# Side-chain changes in a minibinder against a T9SS type A sorting domain

The target is a T9SS type A sorting domain-containing protein from Calditrichota.

Target sequence: MTGVGWAAQNQIFSAADHSLPALQQNQPNPFKYSTRIEYQLPGTNQVILKIYNILGQEIKTLVNEIQNEGIYTVEWDGTDWQGSEVAGGIYFCRLHTGDLVQTRRIILLK

Starting minibinder sequence: MTEEEREVFEKGKKAIKEEIKKAKNEIQREMLIMFLESVEEVEEEHIKIYKKFMEDFIKEFEN

Computed backbone of the complex, before any changes:
């Protein structure tokens, strides 16, 4: 009944939590009307957040600007760059910041 | 999964794999690979919705 290993493990876990951008799964997913997309930046960088269809065609740019460290939330309402509703289906939310790319699958229900 | 659904999914997966080979750029290739993964991971509650997605995809690329 020795708890000495707990402290060392806790410190190791804490040290592993820093420094990478993190794109979260959108909520709600699937969605009908709008969905929230959250991401975190560990420092200042250019941020490009876009919606693509399954063919890699760009549907909409949600973010294209320099952003400081922080947690960000943006919404997508299932419309394209002209404001027209897109068809129900599978879409992808792609975060590109610095040298990192992360992508999440989005399901739009009609 | 019914036999009809299974047939649609198998035909659709084959079509997606062919489009991956033809992909014109890295983003298109990335999206098609993720589409294929989504189909392979489909949960039972979404099978009918995905069947429609697959039927639409098949019409676009294998007619």
């Amino acid at each position: 009944m020795t708890g000495v290993g707990w402290a060392a493990q806790n410190q190791i876990f804490s040290a592993a939590d820093h420094s990478l951008p993190a794109l979260q799964q959108n909520q709600p997913n699937p969605f009908k009307y709008s969905t929230r997309i959250e991401y975190q930046l560990p420092g200042t960088n250019q941020v490009i957040l876009k919606i693509y269809n399954i063919l890699g065609q760009e549907i909409k740019t949600l973010v294209n600007e320099i952003q400081n460290e922080g947690i960000y939330t943006v919404e997508w309402d299932g419309t394209d760059w002209q404001g027209s509703e897109v068809a129900g289906g599978i879409y992808f939310c792609r975060l590109h910041t610095g040298d990192l790319v992360q992508t999440r699958r989005i399901i739009l229900l009609k | 999964m019914t036999e009809e659904e299974r047939e649609v999914f198998e035909k659709g997966k084959k079509a997606i794999k062919e489009e991956i080979k033809k992909a014109k750029n890295e983003i298109q290739r990335e999206m098609l690979i993720m589409f294929l993964e989504s189909v392979e991971e489909v949960e039972e509650e979404h099978i009918k919705i995905y069947k429609k997605f697959m039927e639409d995809f098949i019409k676009e690329f294998e007619n």

All structures here are computed, and every statement about binding is a prediction drawn from those models rather than a measurement.

## 1. M31E and S38T

With M31E and S38T in the binder's second helix, predicted affinity decreases sharply, and no reliable bound arrangement emerges. In the starting design, M31 lies against target Y52, I54, G56 and F92, while S38 hydrogen-bonds to target R105. Burying a charge in that largely nonpolar patch is probably costly, although threonine may share the blame.

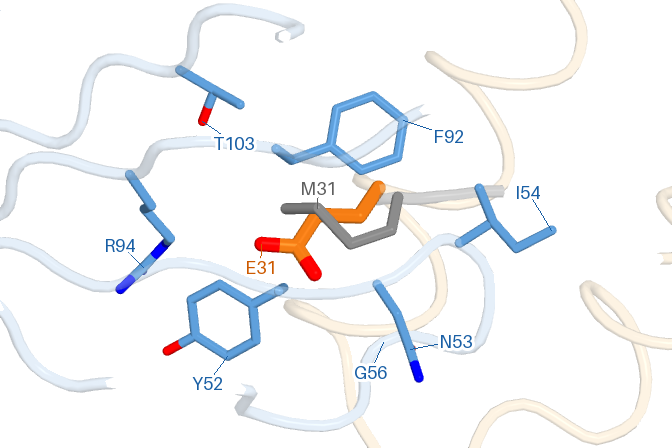
M31E near target Y52, I54 and F92, with the old side chain gray, the new one orange and target residues blue, as in all close-ups. Here and below, any dashes link polar atoms that lie close in one sampled model; the text goes by what most predictions agree on, which may be fewer bonds.

## 2. I27L and M31F

This candidate, carrying I27L and M31F in helix 2, ranks worse than the starting design. L27 still meets target Y52 and R94, and F31 adds R94 to methionine's contacts, but binder E30 loses its hydrogen bond to target T103. A rigid ring may fit less easily than flexible methionine.

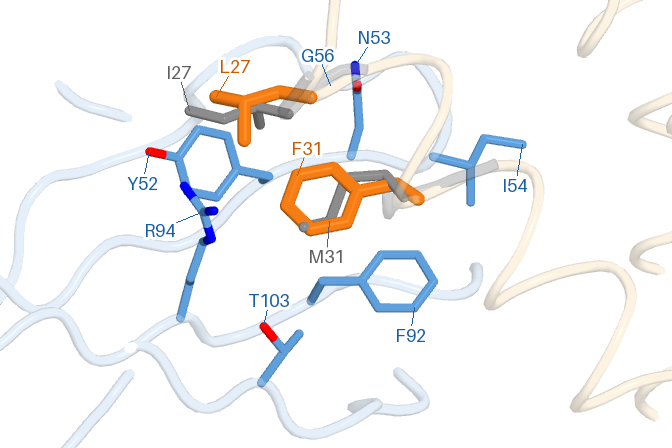
M31F and I27L beside target Y52, F92 and R94.

## 3. M31F and I49V

Pairing M31F with I49V in helix 3 makes the modelled interaction much weaker. V49 retains target L109, while F31 trades target I54 for R94 and T103. Binder I27 also loses target Y52, and binder Q28 loses target L55, suggesting that the ring displaces its neighbours.

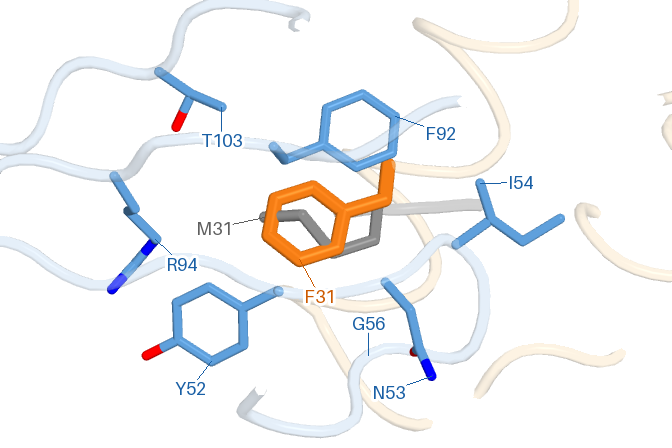
M31F among target Y52, I54, F92, R94 and T103.

## 4. Q28M and E60Y

Q28M in helix 2 and E60Y in helix 3 leave predicted affinity essentially unchanged. M28 meets target L55 as glutamine did, and Y60 reaches the same leucine, where glutamate had no lasting contact. The added nonpolar contact brings no evident benefit, so the starting sequence remains the working design.

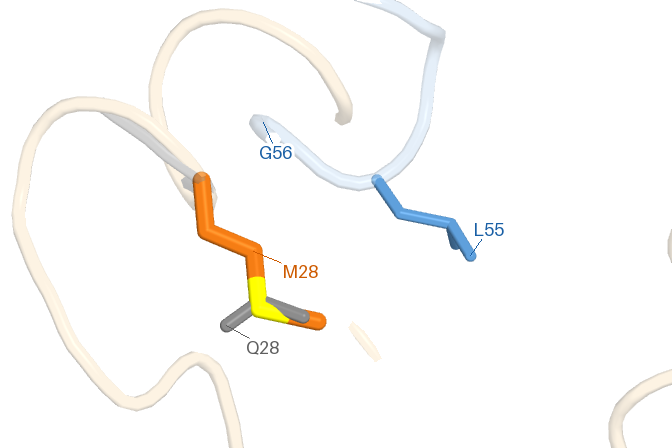
Q28M beside target L55 and G56.

## 5. Q28M, H46L and F53Q

The candidate combining Q28M with H46L and F53Q in helix 3 ranks better and becomes the working design. M28 stays against target L55, and L46 only grazes target P30 and I107, where histidine rested on P30. F53 lay against target G89 and I90; Q53 meets I54 and I90 and hydrogen-bonds to the I90 backbone. Binder F57 also gains target L55. Satisfying a backbone polar group is a plausible source of the gain, though no change is isolated.

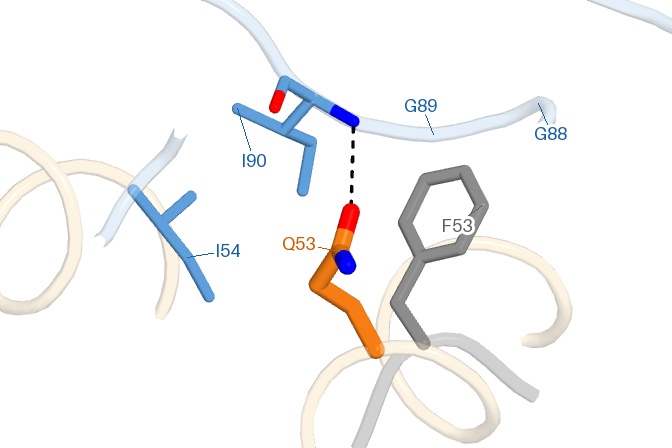
F53Q near target I54, G89 and I90.

## 6. M28E and F61V

M28E, together with F61V in helix 3, is expected to reduce affinity greatly. Both original side chains lean on target L55, and the candidate has no dependable placement on the target. A carboxylate is a poor partner for leucine, and valine has less reach than phenylalanine, so either could contribute.

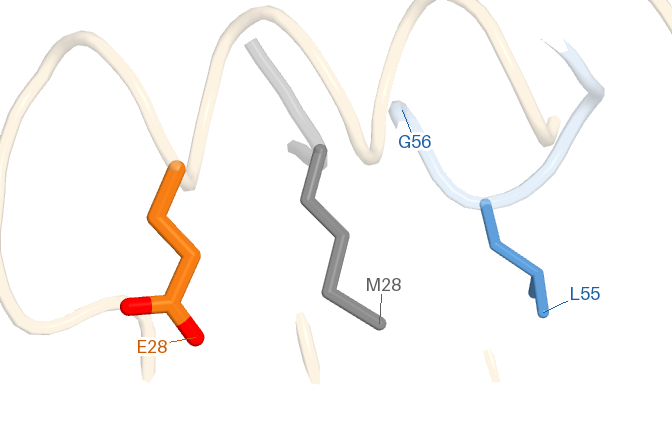
M28E overlaid on the earlier design's pose, beside target L55 and G56.

## 7. Y50H and F61W

With Y50H and F61W in helix 3, the binder is predicted to bind more weakly. H50 keeps target I90 but lacks the hydrogen bond that tyrosine makes to target R105 in the working design. W61, despite its size, loses steady contact with target L55. Either loss could matter.

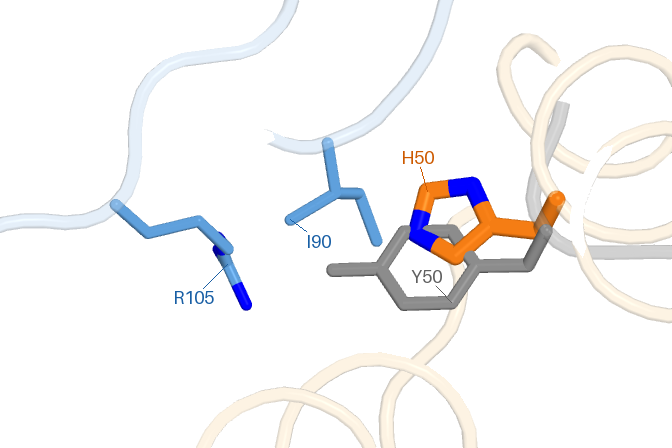
Y50H beside target I90 and R105.

## 8. K17R and F61V

Predicted affinity increases with K17R in helix 1 and F61V, and both are carried forward. Neither lysine nor arginine at 17 contacts the target steadily, and V61 only brushes target L55, which phenylalanine covered. Binder I27, M31 and Y50 also lose, respectively, target G56, I54 and the hydrogen bond to R105. The contacts do not explain the gain, but valine's tolerance here points to M28E as the likelier problem in candidate 6.

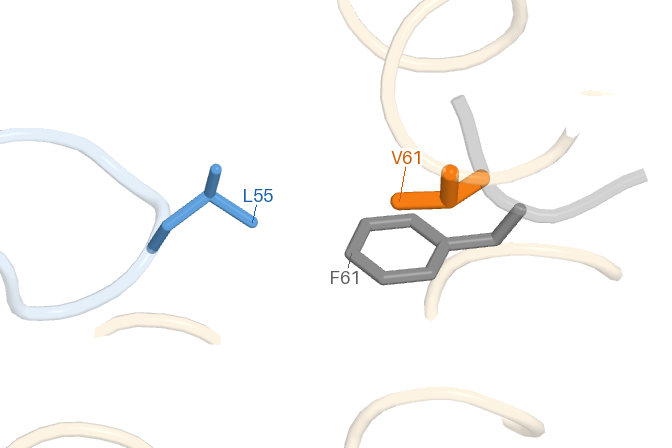
F61V beside target L55.

## 9. I27H and S38W

Introducing I27H and S38W into helix 2 gives a candidate that ranks far worse, with no convincing bound model. I27 normally rests on target Y52 and R94, and S38 hydrogen-bonds to target R105. Histidine makes the first site more polar, while tryptophan probably crowds a space that suits serine.

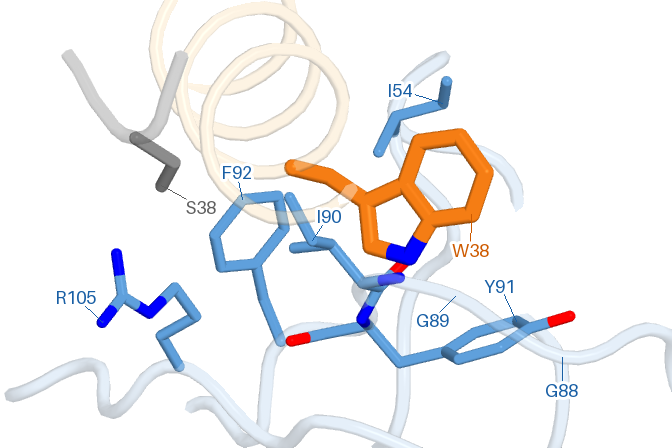
S38W superimposed on the earlier design's pose, near target I90, F92 and R105.

## 10. I49S and Y50K

The modelled interaction becomes much weaker with I49S and Y50K in helix 3. These positions normally cover target L109 and I90, respectively, and the candidate cannot be placed with confidence. Serine removes nonpolar surface, and lysine brings positive charge near target R105, both plausible penalties.

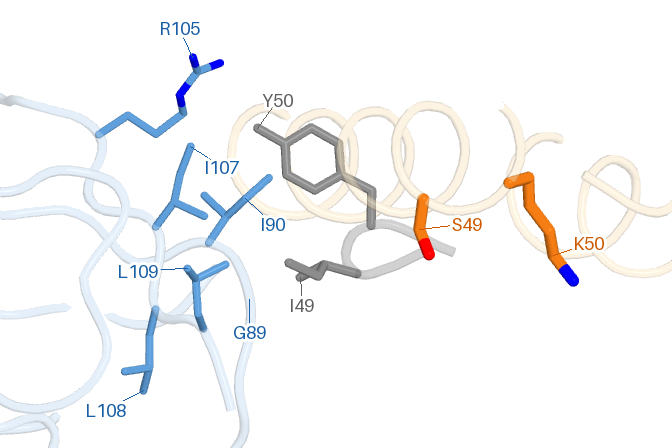
Y50K and I49S overlaid on the earlier design's pose, near target I90, R105 and L109.

## 11. M28V and V61F

M28V and the reversion V61F are expected to reduce affinity substantially. V28 skims target L55 and G56 just as methionine does, while F61 restores fuller contact with L55. Binder F35 even gains target F92, and binder Y50 recovers its hydrogen bond to target R105. These contacts leave the decline unexplained; valine's low helix propensity at position 28 is one possibility.

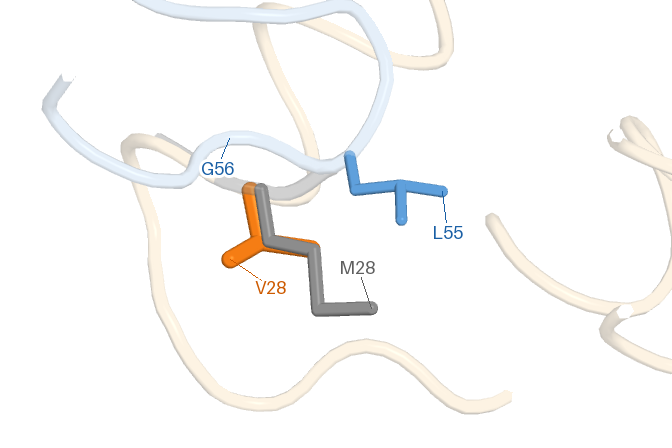
M28V next to target L55 and G56.

## 12. I27L and Q53F

Combining I27L with the reversion Q53F decreases predicted affinity. L27 preserves the contacts with target Y52 and R94. F53 keeps target G89 and I90 and reaches I107, but gives up I54 and the hydrogen bond to the I90 backbone. Binder Y50 gains target I107, while binder F57 loses target L55. This fits a useful role for glutamine, although I27L also appears in the weaker candidate 2.

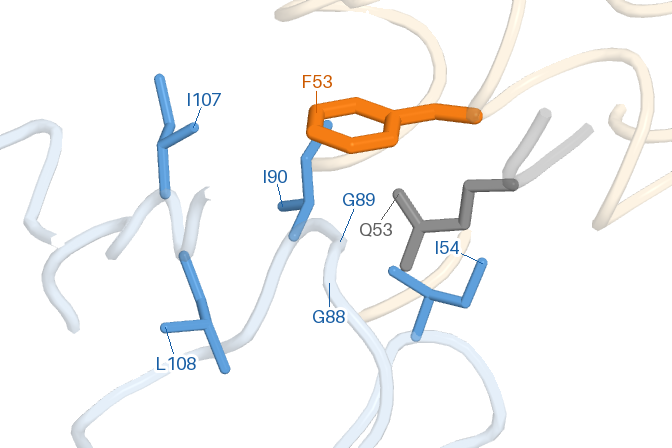
Q53F among target I54, G89, I90 and I107.

## 13. S38N and F57R

A binder bearing S38N in helix 2 and F57R in helix 3 is predicted to bind more weakly. N38 replaces serine's hydrogen bond to target R105 with glancing contacts to F92 and R105. F57 spans target I54 and L55, whereas arginine keeps only L55. Binder I27, M31 and F35 gain contacts, but these apparently cannot offset the lost bond and aromatic cover.

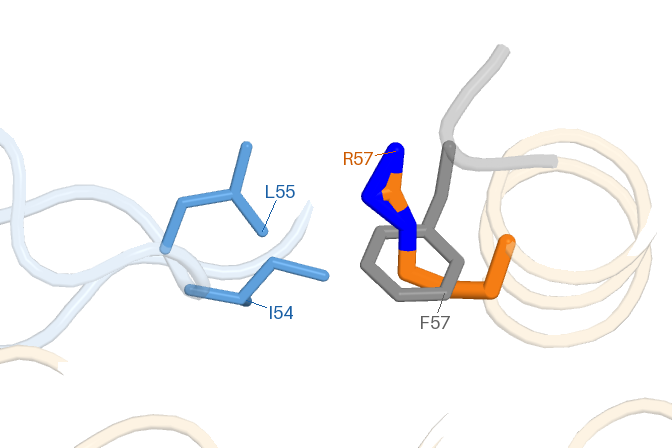
F57R beside target I54 and L55.

## 14. M28Y, L46F and Y50W

The aromatic changes M28Y, L46F and Y50W together rank worse. Y28 sits more fully against target L55, F46 adds target P30 to leucine's contact with I107, and W50 keeps target I90. Binder E60 also settles against L55. The contacts offer no clear cause, though the larger rings may be harder to accommodate.

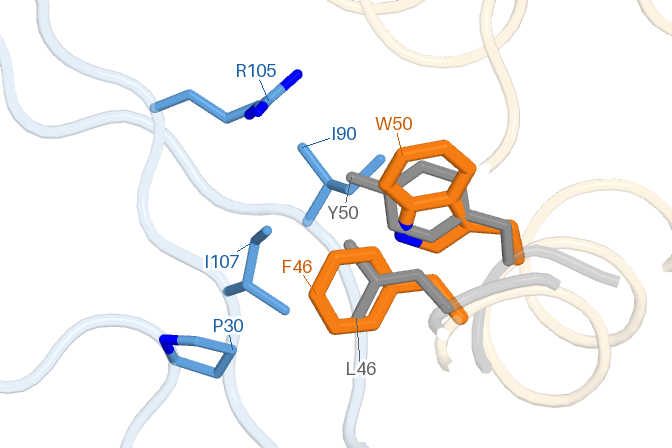
L46F and Y50W near target P30, I90, R105 and I107.

## 15. E30Q, M34Q and F35K

Predicted affinity falls steeply with E30Q, M34Q and F35K in helix 2, and no trustworthy complex is obtained. In the working design, E30 forms a salt bridge with target R94 and a hydrogen bond to T103. M34 covers target F92 and T103, and F35 covers I54 and I90. Removing the charge pair while making both hydrophobic residues polar probably undermines the centre of the interface.

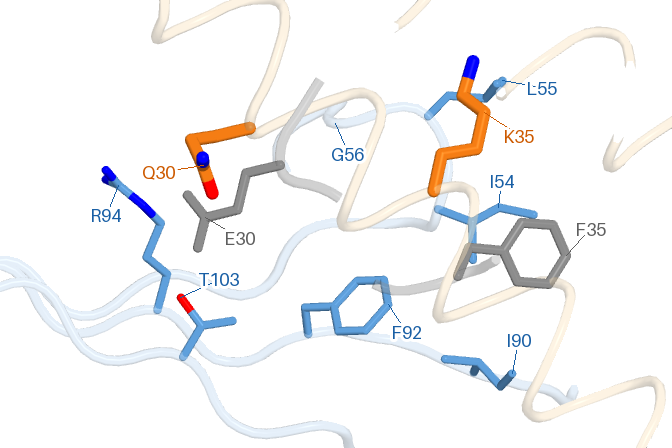
F35K and E30Q superimposed on the earlier design's pose, near target I54, I90, R94 and T103.

## 16. L46F and Y50D

With L46F and Y50D in helix 3, the candidate ranks far worse. F46 again touches target P30 and I107. D50 forms a salt bridge with target R105 but abandons I90, and binder S38 loses its hydrogen bond to that arginine. The new charge pair seems a poor exchange for nonpolar cover and an existing bond.

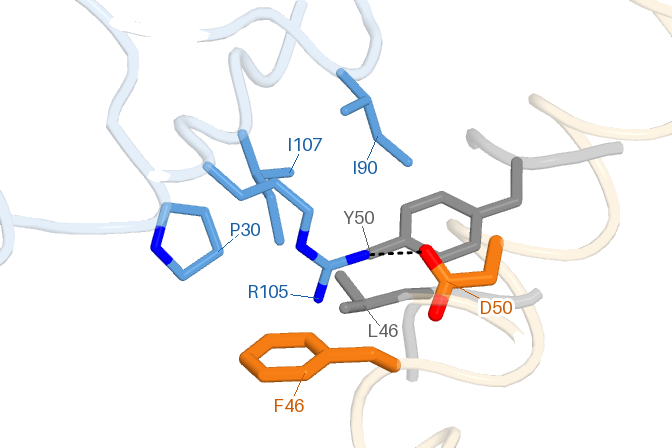
L46F and Y50D beside target P30, I90, R105 and I107.

## 17. E30L, M31R and M34N

E30L, M31R and M34N in helix 2 weaken the modelled interaction greatly, leaving its geometry uncertain. Leucine cannot reproduce glutamate's bonds to target R94 and T103. Arginine and asparagine replace the methionines around target F92, with the arginine's charge close to R94. All three look chemically mismatched, but their effects cannot be separated.

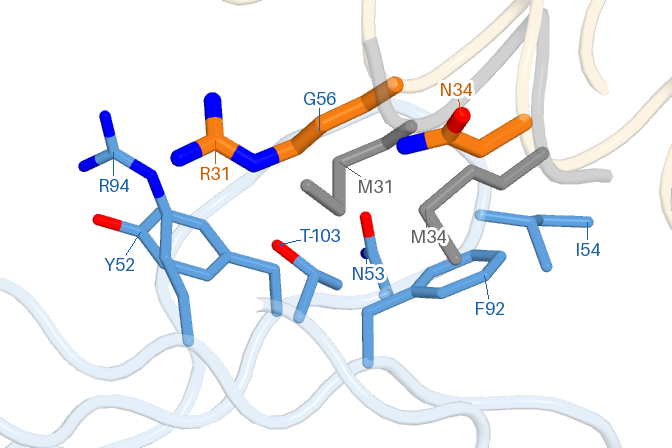
M31R and M34N near target Y52, F92, R94 and T103.

## 18. M31Q and F35Y

The helix 2 changes M31Q and F35Y are expected to reduce affinity markedly, and no well-defined binding mode is found. M31 otherwise meets target Y52, G56 and F92, and F35 meets I54 and I90. Both replacements roughly preserve size while adding polar groups, which suggests that this patch needs nonpolar chemistry as well as shape.

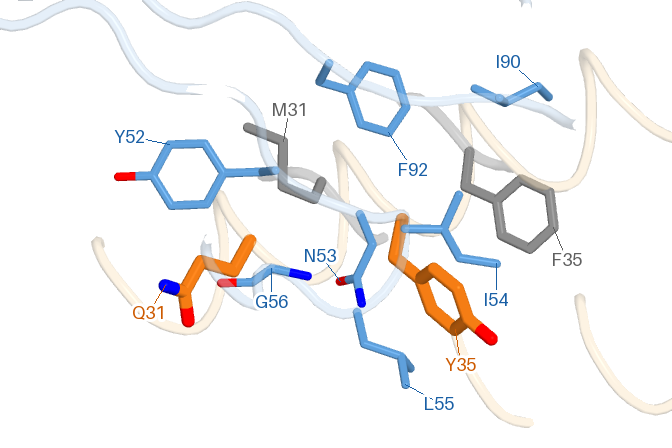
F35Y and M31Q overlaid on the earlier design's pose, near target Y52, I54, I90 and F92.

## 19. Y50L and E60Y

With Y50L and E60Y in helix 3, the binder is predicted to bind more tightly, and both changes are kept. L50 maintains contact with target I90, and Y60 lies against target L55, which glutamate only skirted. Binder M31 regains target I54, and binder I49 adds target G88. Compact leucine may let the helices seat better. Alternatively, Y60, which brought no net gain in candidate 4, may matter more now that position 61 is small.

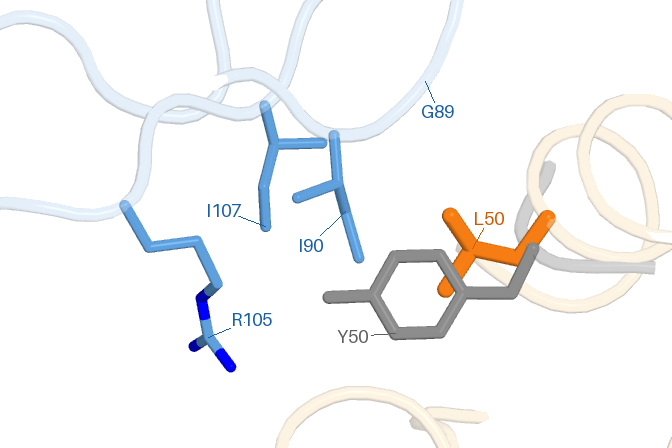
Y50L near target G89, I90, R105 and I107.

## The final design and what the target wants

Candidate 19 is the best design overall and ranks far better than the start, with a confidently modelled interface. It carries K17R, Q28M, H46L, Y50L, F53Q, E60Y and F61V.

Final sequence: MTEEEREVFEKGKKAIREEIKKAKNEIMREMLIMFLESVEEVEEELIKILKKQMEDFIKYVEN

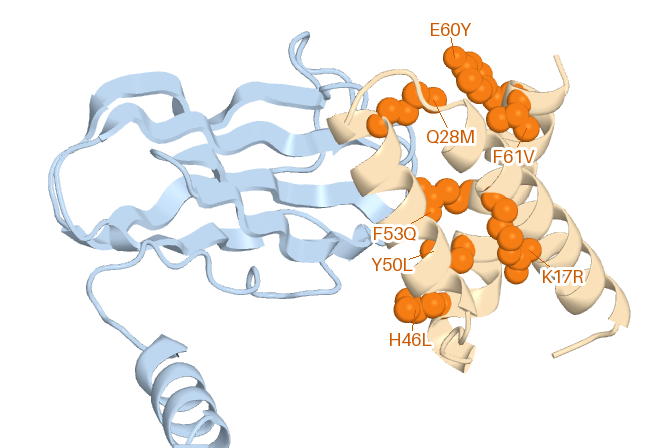
The whole final complex, with the target pale blue, the binder pale orange and side chains that differ from the start as orange spheres.

Because every candidate combines changes, preferences at individual positions remain inferences. On helix 2, the predictions favor keeping nonpolar I27, M31, M34 and F35 over the patch formed by target Y52, I54, I90 and F92. Beside these, acidic E30 pairs with target R94 and T103, and small, polar S38 with target R105.

On helix 3, they favor aliphatic side chains at 46, 49 and 50, against target I107, L109 and I90, respectively. Glutamine at 53 reaches the target's I90 backbone, while aromatic F57 and Y60 cover target L55, with F57 also meeting I54. A small residue suffices at 61.

The predictions disfavor polar or charged replacements at 31, 34 and 35, phenylalanine at 31, bulk at 38, and charge at 28, 50 or 57. Extra contacts alone do not raise predicted affinity: the favored designs match nonpolar surface to nonpolar surface and place polar groups where they have a partner.